Engineer: The target is a bacterial D-glucuronyl C5-epimerase C-terminal domain-containing protein.

Target sequence: MGFGCGTTISIGSTVLGETGEPAYLNAVERAFSSFLRATAEGGVTFTDERGDLWFEEYIVVPPTHILNGFMWAAWGVYDYFLATKDRSAQHLFAKAVQTLRANLARYDLGFWSLYEQSGTSLPMVASPFYHQLHVVQLRVMHRLTRDQLFARYADRWEVYARSRAKRTRALCYKGAFKLCYY

Starting minibinder: MKFDKATLALFALSKPHVLSKEEHKKLAKKARKLVDEVDDDDELKKFKKKRIDEYEERFKKYKKK

The two are predicted to dock like this:
Amino acid sequence: MGFGCGTTISIGSTVLGETGEPAYLNAVERAFSSFLRATAEGGVTFTDERGDLWFEEYIVVPPTHILNGFMWAAWGVYDYFLATKDRSAQHLFAKAVQTLRANLARYDLGFWSLYEQSGTSLPMVASPFYHQLHVVQLRVMHRLTRDQLFARYADRWEVYARSRAKRTRALCYKGAFKLCYY
Amino acid sequence: MKFDKATLALFALSKPHVLSKEEHKKLAKKARKLVDEVDDDDELKKFKKKRIDEYEERFKKYKKK
Repeated sequence: MGFGCGTTISIGSTVLGETGEPAYLNAVERAFSSFLRATAEGGVTFTDERGDLWFEEYIVVPPTHILNGFMWAAWGVYDYFLATKDRSAQHLFAKAVQTLRANLARYDLGFWSLYEQSGTSLPMVASPFYHQLHVVQLRVMHRLTRDQLFARYADRWEVYARSRAKRTRALCYKGAFKLCYY
Repeated sequence: MKFDKATLALFALSKPHVLSKEEHKKLAKKARKLVDEVDDDDELKKFKKKRIDEYEERFKKYKKK
């Protein structure tokens, strides 16, 4: 079953059996089930007012849209599709790519990347560690999708990371954030 | 394209409410081995290992009382 909207779902345990570890794959399946429900229903998805689908790292109101967590989740969904051929995973990954394309600019301060889209008056800039993670994650997103937008942001954010002035400015922002909110 | 077993393991670890304490412990140990086995980028390995540490801390807080 499952024509018209993609390939046939996995033939029982054959694809899952490629790992040789049934308990491991069962845990993956249970984790994936949470991606089929919205945060209001005990899952992890959130559809914003623009219709963009997010995977939330924390279940809070308003949602934070933590960037690295979103990309980690998208990778997991992608690999789940490759392992199982589950078409819902394929659809969710496509939606996540669409959301990232539409919103990535909102994480670019012009000198550094943001960690999340919190509602605080001061932006929550990524630490140097997480900023570099964003660069790495965007390069992987480019490899997975062939979308040059991700490569362009990875290059731009890598330039920020190599600039001592921009890194210092980002650290000043984090220091100001701590003074204002701690 | 071949799936990344390390990323799948991280994916399973990300939701503490779906795993028992024993399942999470075993999977985290397996995930660290998988990172070393399947990734060839030292920087990416470091980030994935840090993420496993973060999931273990989240799990401890979740299961503590």

Analyst: All structures and binding changes here are computed predictions, not lab measurements.

Engineer: The first round mutates the binder from T to N at position 7 and V to L at position 18. How would you describe the impact on binding?

Analyst: Strongly positive, by prediction. In the binder's first helix, N7 keeps threonine's packing against target W75 and D79 and adds a hydrogen bond to D79. Loop residue L18 keeps the backbone bond to target R30 but leaves A31. An amide suits a carboxylate partner, so N7 may be responsible, though neither mutation is isolated. Both enter the running best.

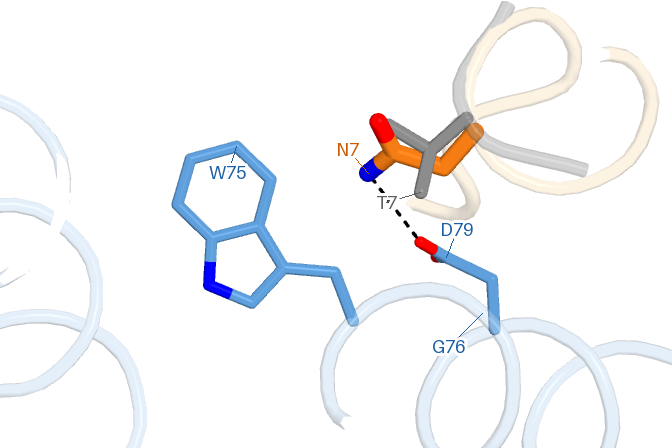
T to N at position 7, with the old side chain gray, the new one orange, and target W75, G76 and D79 blue. Dashes in these pictures mark polar contacts in a single prediction; some don't hold up in repeat predictions, and the text doesn't count them.

Engineer: Should I prioritize L to I at position 8 with L to M at position 19?

Analyst: No, predicted binding falls sharply. I8 still meets target V28, D79 and Y80, while M19 loses an already marginal contact. Binder M1 leaves target L144, and binder D4 loses its backbone bond to target D79, although positions 7 and 8 gain such bonds. Isoleucine's branching near the backbone may unsettle this segment.

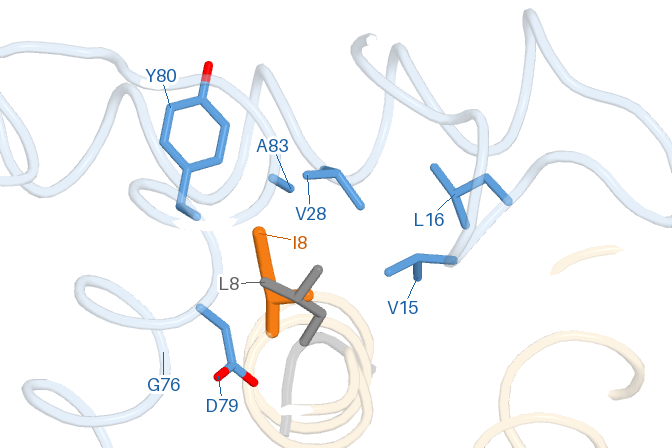
L to I at position 8, with target V28, D79 and Y80.

Engineer: Tighter or looser after F to Y at position 3 and K to F at position 48?

Analyst: Much looser, in the prediction. Binder F3 lies in a loop against target V15, D79, L82 and A83, whereas Y3 finds no lasting contact and the binder shifts. F48 touches target W72 just as lysine does. The added hydroxyl may suit that largely nonpolar patch poorly, but either mutation could cause the shift.

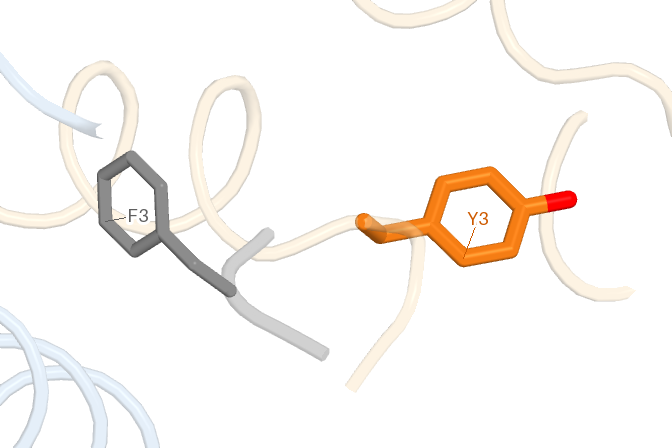
F to Y at position 3, with the old binder laid onto the new pose.

Engineer: Were the binder to carry F to Y at position 3 with R to L at position 51, how would it fare?

Analyst: Far worse than the running best, as modelled. Y3 retains only target D79 and L82. In the third helix, L51 rests on target W72 and L133 but cannot reproduce arginine's salt bridge to E57 or hydrogen bond to N68. Both losses plausibly matter.

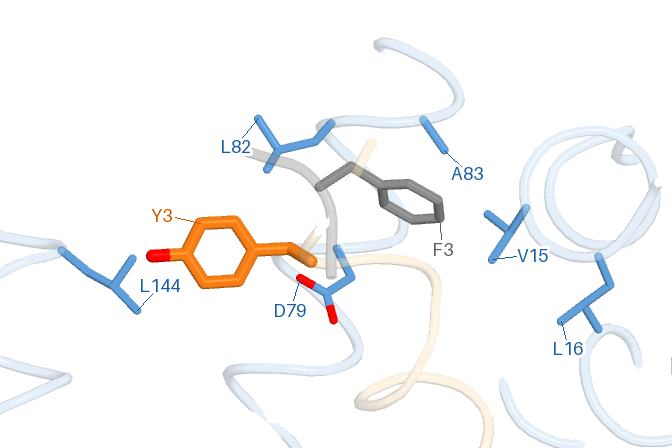
F to Y at position 3, with target V15, D79, L82 and A83.

Engineer: What is the impact of L to R at position 8 and E to Q at position 43?

Analyst: Very negative, the prediction suggests. The binder can no longer be placed reliably, so its new contacts are unknown. My inference is that charged arginine fits badly where leucine covers target V28 and Y80, even with D79 nearby.

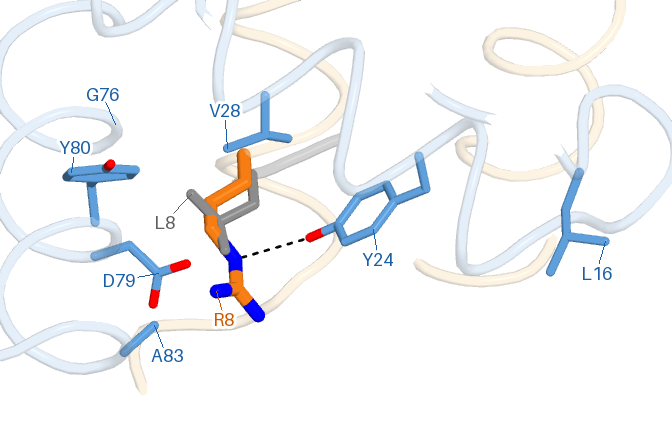
L to R at position 8, with target V28, D79 and Y80.

Engineer: Does L to G at position 8 with E to S at position 23 deserve priority?

Analyst: No, computed binding drops steeply. The binder sits differently, with G8 grazing target W72 and W75, and S23 grazing target V136 and R139. Glycine removes leucine's packing and tends to destabilize helices, while serine gives up the second helix's salt bridge to target R30. Either could dislodge the binder.

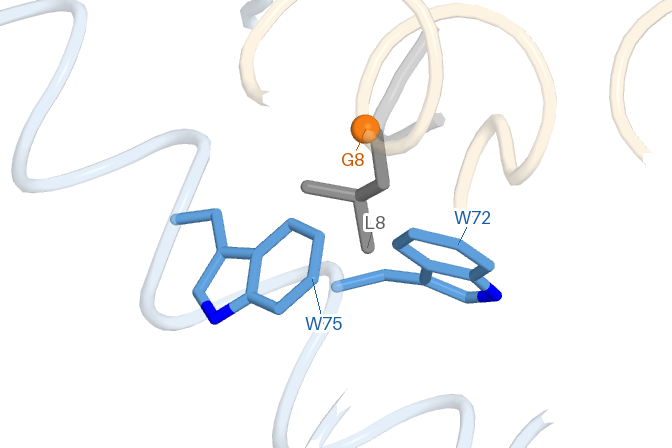
L to G at position 8, with target W72 and W75 and the old binder laid onto the new pose.

Engineer: Tighter or looser with F to L at position 11 and E to Y at position 43?

Analyst: Neither, really, by prediction, so the running best stands. L11 keeps target F35 and G76 but loses A31, F32 and V77. Y43 gives up glutamate's hydrogen bond to target Q132 and has no stable partner. Those contacts seem dispensable here.

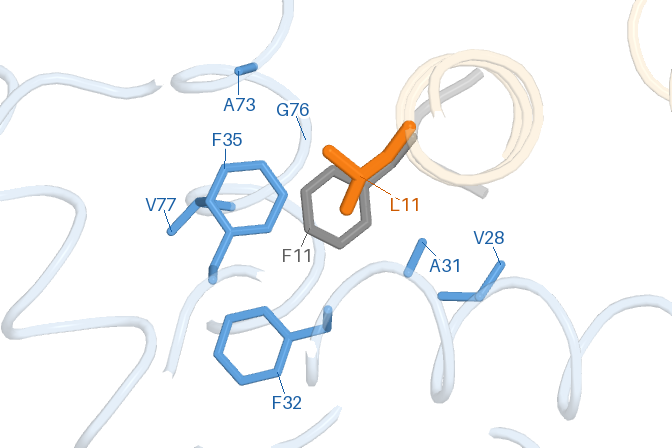
F to L at position 11, with target A31, F32, F35, G76 and V77.

Engineer: How would the binder fare with F to I at position 11 and E to L at position 43?

Analyst: It is expected to do far worse than the running best. I11 keeps target F35 and G76, trading A31, F32 and V77 for W72 and A73. L43 lies against target F129 and Q132 without the hydrogen bond, and binder F3 loses target L82. Given the previous round's tolerated losses, these contacts don't readily explain the drop.

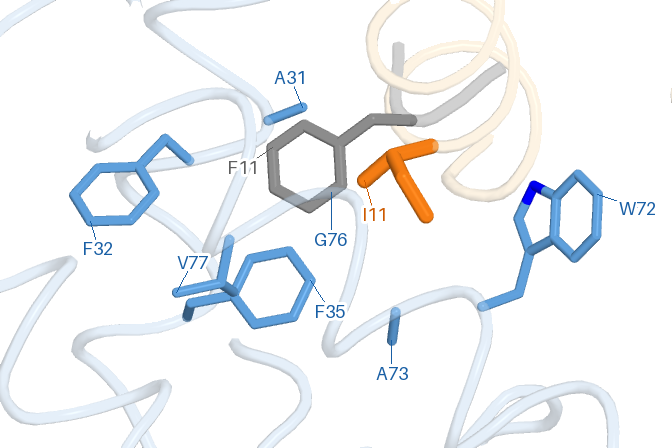
F to I at position 11, with target F35, W72, A73 and G76.

Engineer: How would you describe the effect of D to N at position 4 and K to Q at position 15?

Analyst: Positive, according to the prediction. Both lie in binder loops. N4 keeps the backbone bond to target D79 while removing a negative charge near it. Q15 stays on target A31 and exchanges packing on V44 for a hydrogen bond to S34. Reduced repulsion, the new bond or both could help. Both mutations join the running best.

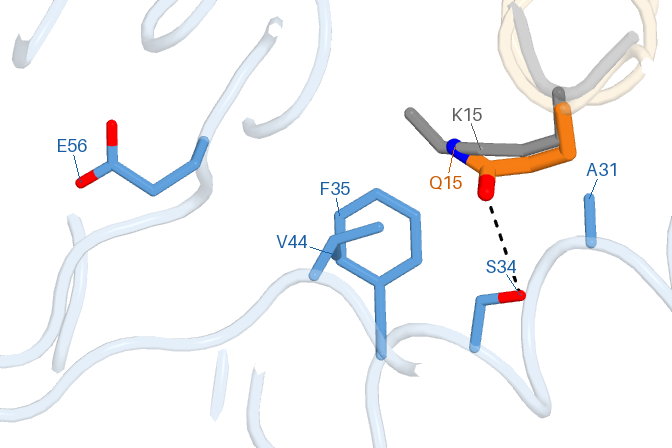
K to Q at position 15, with target A31, S34 and V44.

Engineer: Should I prioritize Q to L at position 15 with L to S at position 44?

Analyst: No, expected binding falls a long way. L15 reaches target V44 but cannot hydrogen-bond to S34. Small, polar S44 loses leucine's hold on target W75 and V136, and binder N7 loses its packing too. Uncovering that hydrophobic surface is probably part of the cost.

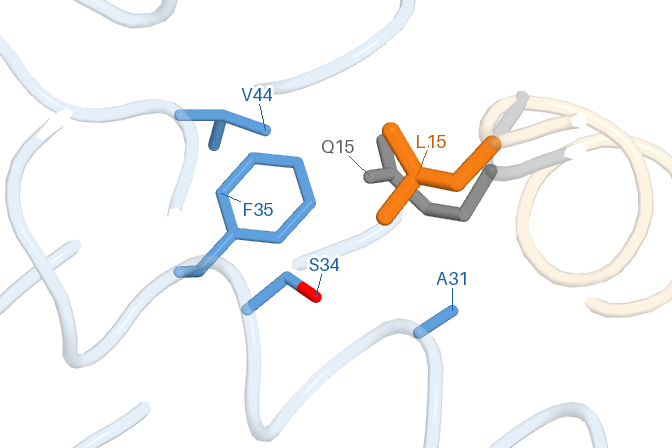
Q to L at position 15, with target A31, S34 and V44.

Engineer: Tighter or looser after N to D at position 7 and R to K at position 51?

Analyst: Far looser, as computed. K51 preserves arginine's contacts with target E57, N68 and W72. D7, however, loses the hydrogen bond to target D79 and puts a negative charge beside it. That repulsion is the likelier cause, though lysine may contribute.

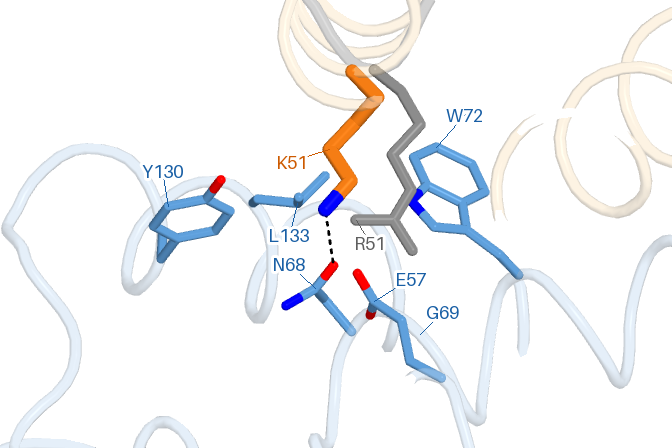
R to K at position 51, with target E57, N68 and W72.

Engineer: Were it to carry L to E at position 8 and E to Q at position 23, how would the binder compare?

Analyst: Far below the running best in predicted binding. No dependable placement emerges, so I can only reason from the old contacts. E8 would bring an acid into a hydrophobic site beside target D79, and neutral Q23 cannot form a salt bridge with target R30.

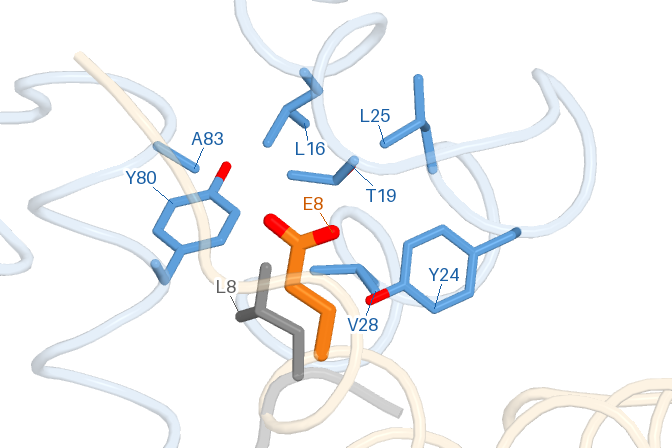
L to E at position 8, laid onto the earlier design's pose, with target Y24, V28 and Y80.

Engineer: What impact do K to H at position 30 and E to Q at position 54 have?

Analyst: Negligible in the prediction, and neither is kept. H30 loses the salt bridge to target E21 but still lies against E21 and Y24. Q54 preserves the hydrogen bond to target Y130. Neither original charge looks essential.

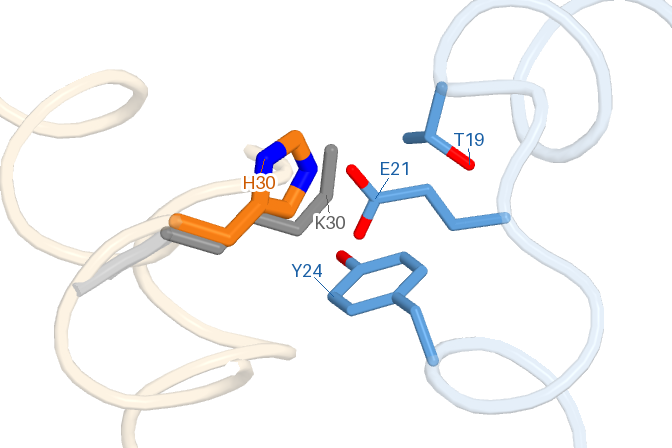
K to H at position 30, with target T19, E21 and Y24.

Engineer: Should I favor K to V at position 5 with F to I at position 11?

Analyst: No particular reason; modelled binding is about unchanged, and the running best stays. V5 loses the backbone bond to target Y24 and only brushes V15. I11 keeps target F35 and G76, as leucine does there. So isoleucine alone may not explain the drop when paired with L43, although the surrounding design differs.

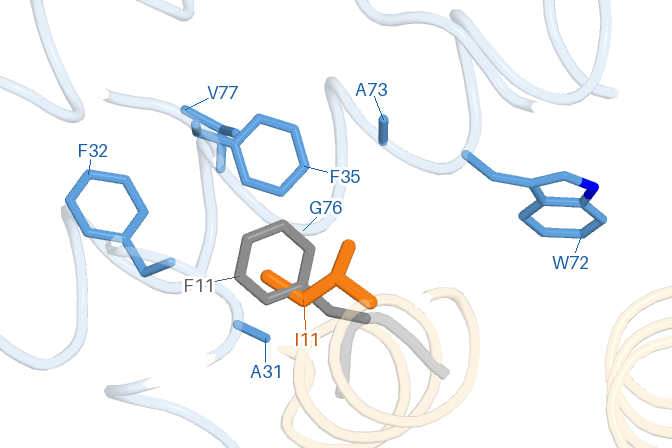
F to I at position 11, with target F32, F35, G76 and V77.

Engineer: Tighter or looser with F to Y at position 11 and F to A at position 47?

Analyst: Much looser is the prediction. Binder F47 spans target W72, F129, Q132, L133 and V136, while alanine reaches only W72 and L133. Y11 leaves target F32, G76 and V77 for V44 and A73, and binder Q15 loses its bond to target S34. The missing ring and the added hydroxyl are both plausible causes.

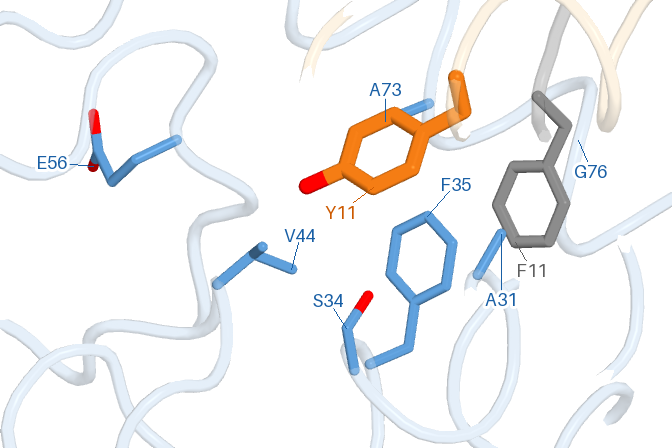
F to Y at position 11, with target A31, F35, V44 and A73.

Engineer: How would a binder with E to D at position 43 and E to I at position 54 fare?

Analyst: On par with the running best, by prediction, so neither is adopted. The shorter D43 no longer holds target Q132 or V136, and I54 merely skims target Y130. Both glutamates' hydrogen bonds appear optional, though a new one from binder R58 to target Y58 may compensate.

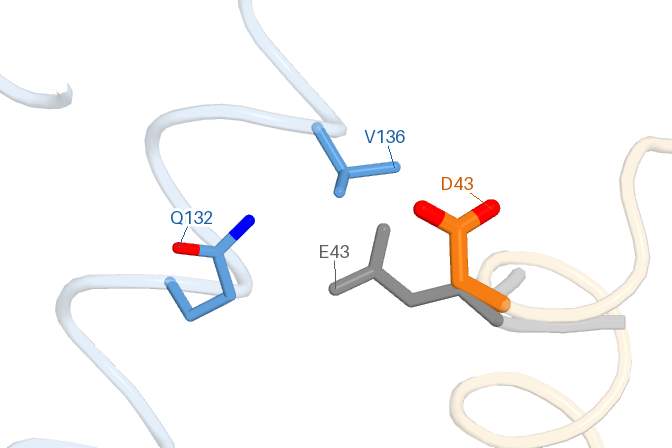
E to D at position 43, with target Q132 and V136.

Engineer: Which design is best overall?

Analyst: The one carrying D to N at position 4, T to N at position 7, K to Q at position 15 and V to L at position 18. It is predicted to bind far better than the start, with a confidently modelled interface.

Final sequence: MKFNKANLALFALSQPHLLSKEEHKKLAKKARKLVDEVDDDDELKKFKKKRIDEYEERFKKYKKK

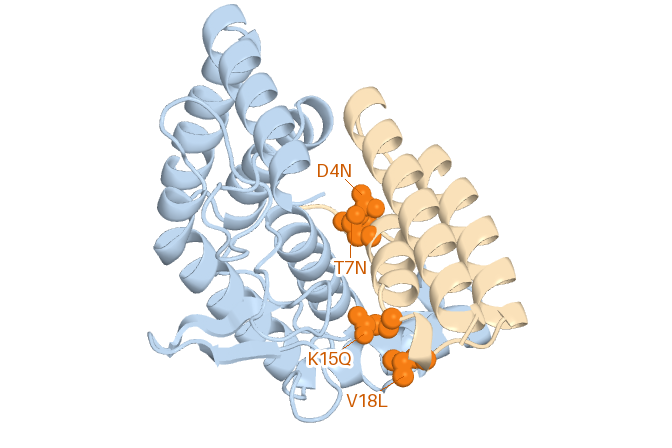
The whole final complex, with the target pale blue, the binder pale orange and the side chains that differ from the start as orange spheres.

Engineer: What does this target want from a binder?

Analyst: The mutations come in pairs, so single-position preferences are inferences. The predictions favor hydrophobic packing on the target's helices: binder F3 against target L82 and A83, binder L8 against V28 and Y80, binder L44 against W75 and V136, and binder F47 across W72, F129 and L133. Every variant replacing L8 fares far worse, even with isoleucine.

Around that core, they favor neutral amides at binder positions 4 and 7 beside target D79, and at 15 beside target S34. They also favor keeping an acid at binder 23 for target R30 and arginine at binder 51 for target E57. Binder positions 5, 30, 43 and 54 accept some substitutions, and 11 can take leucine or, in one setting, isoleucine.

They weigh against charge or glycine at binder position 8, an acid at 7, tyrosine at 3 or 11, and small side chains at 44 or 47.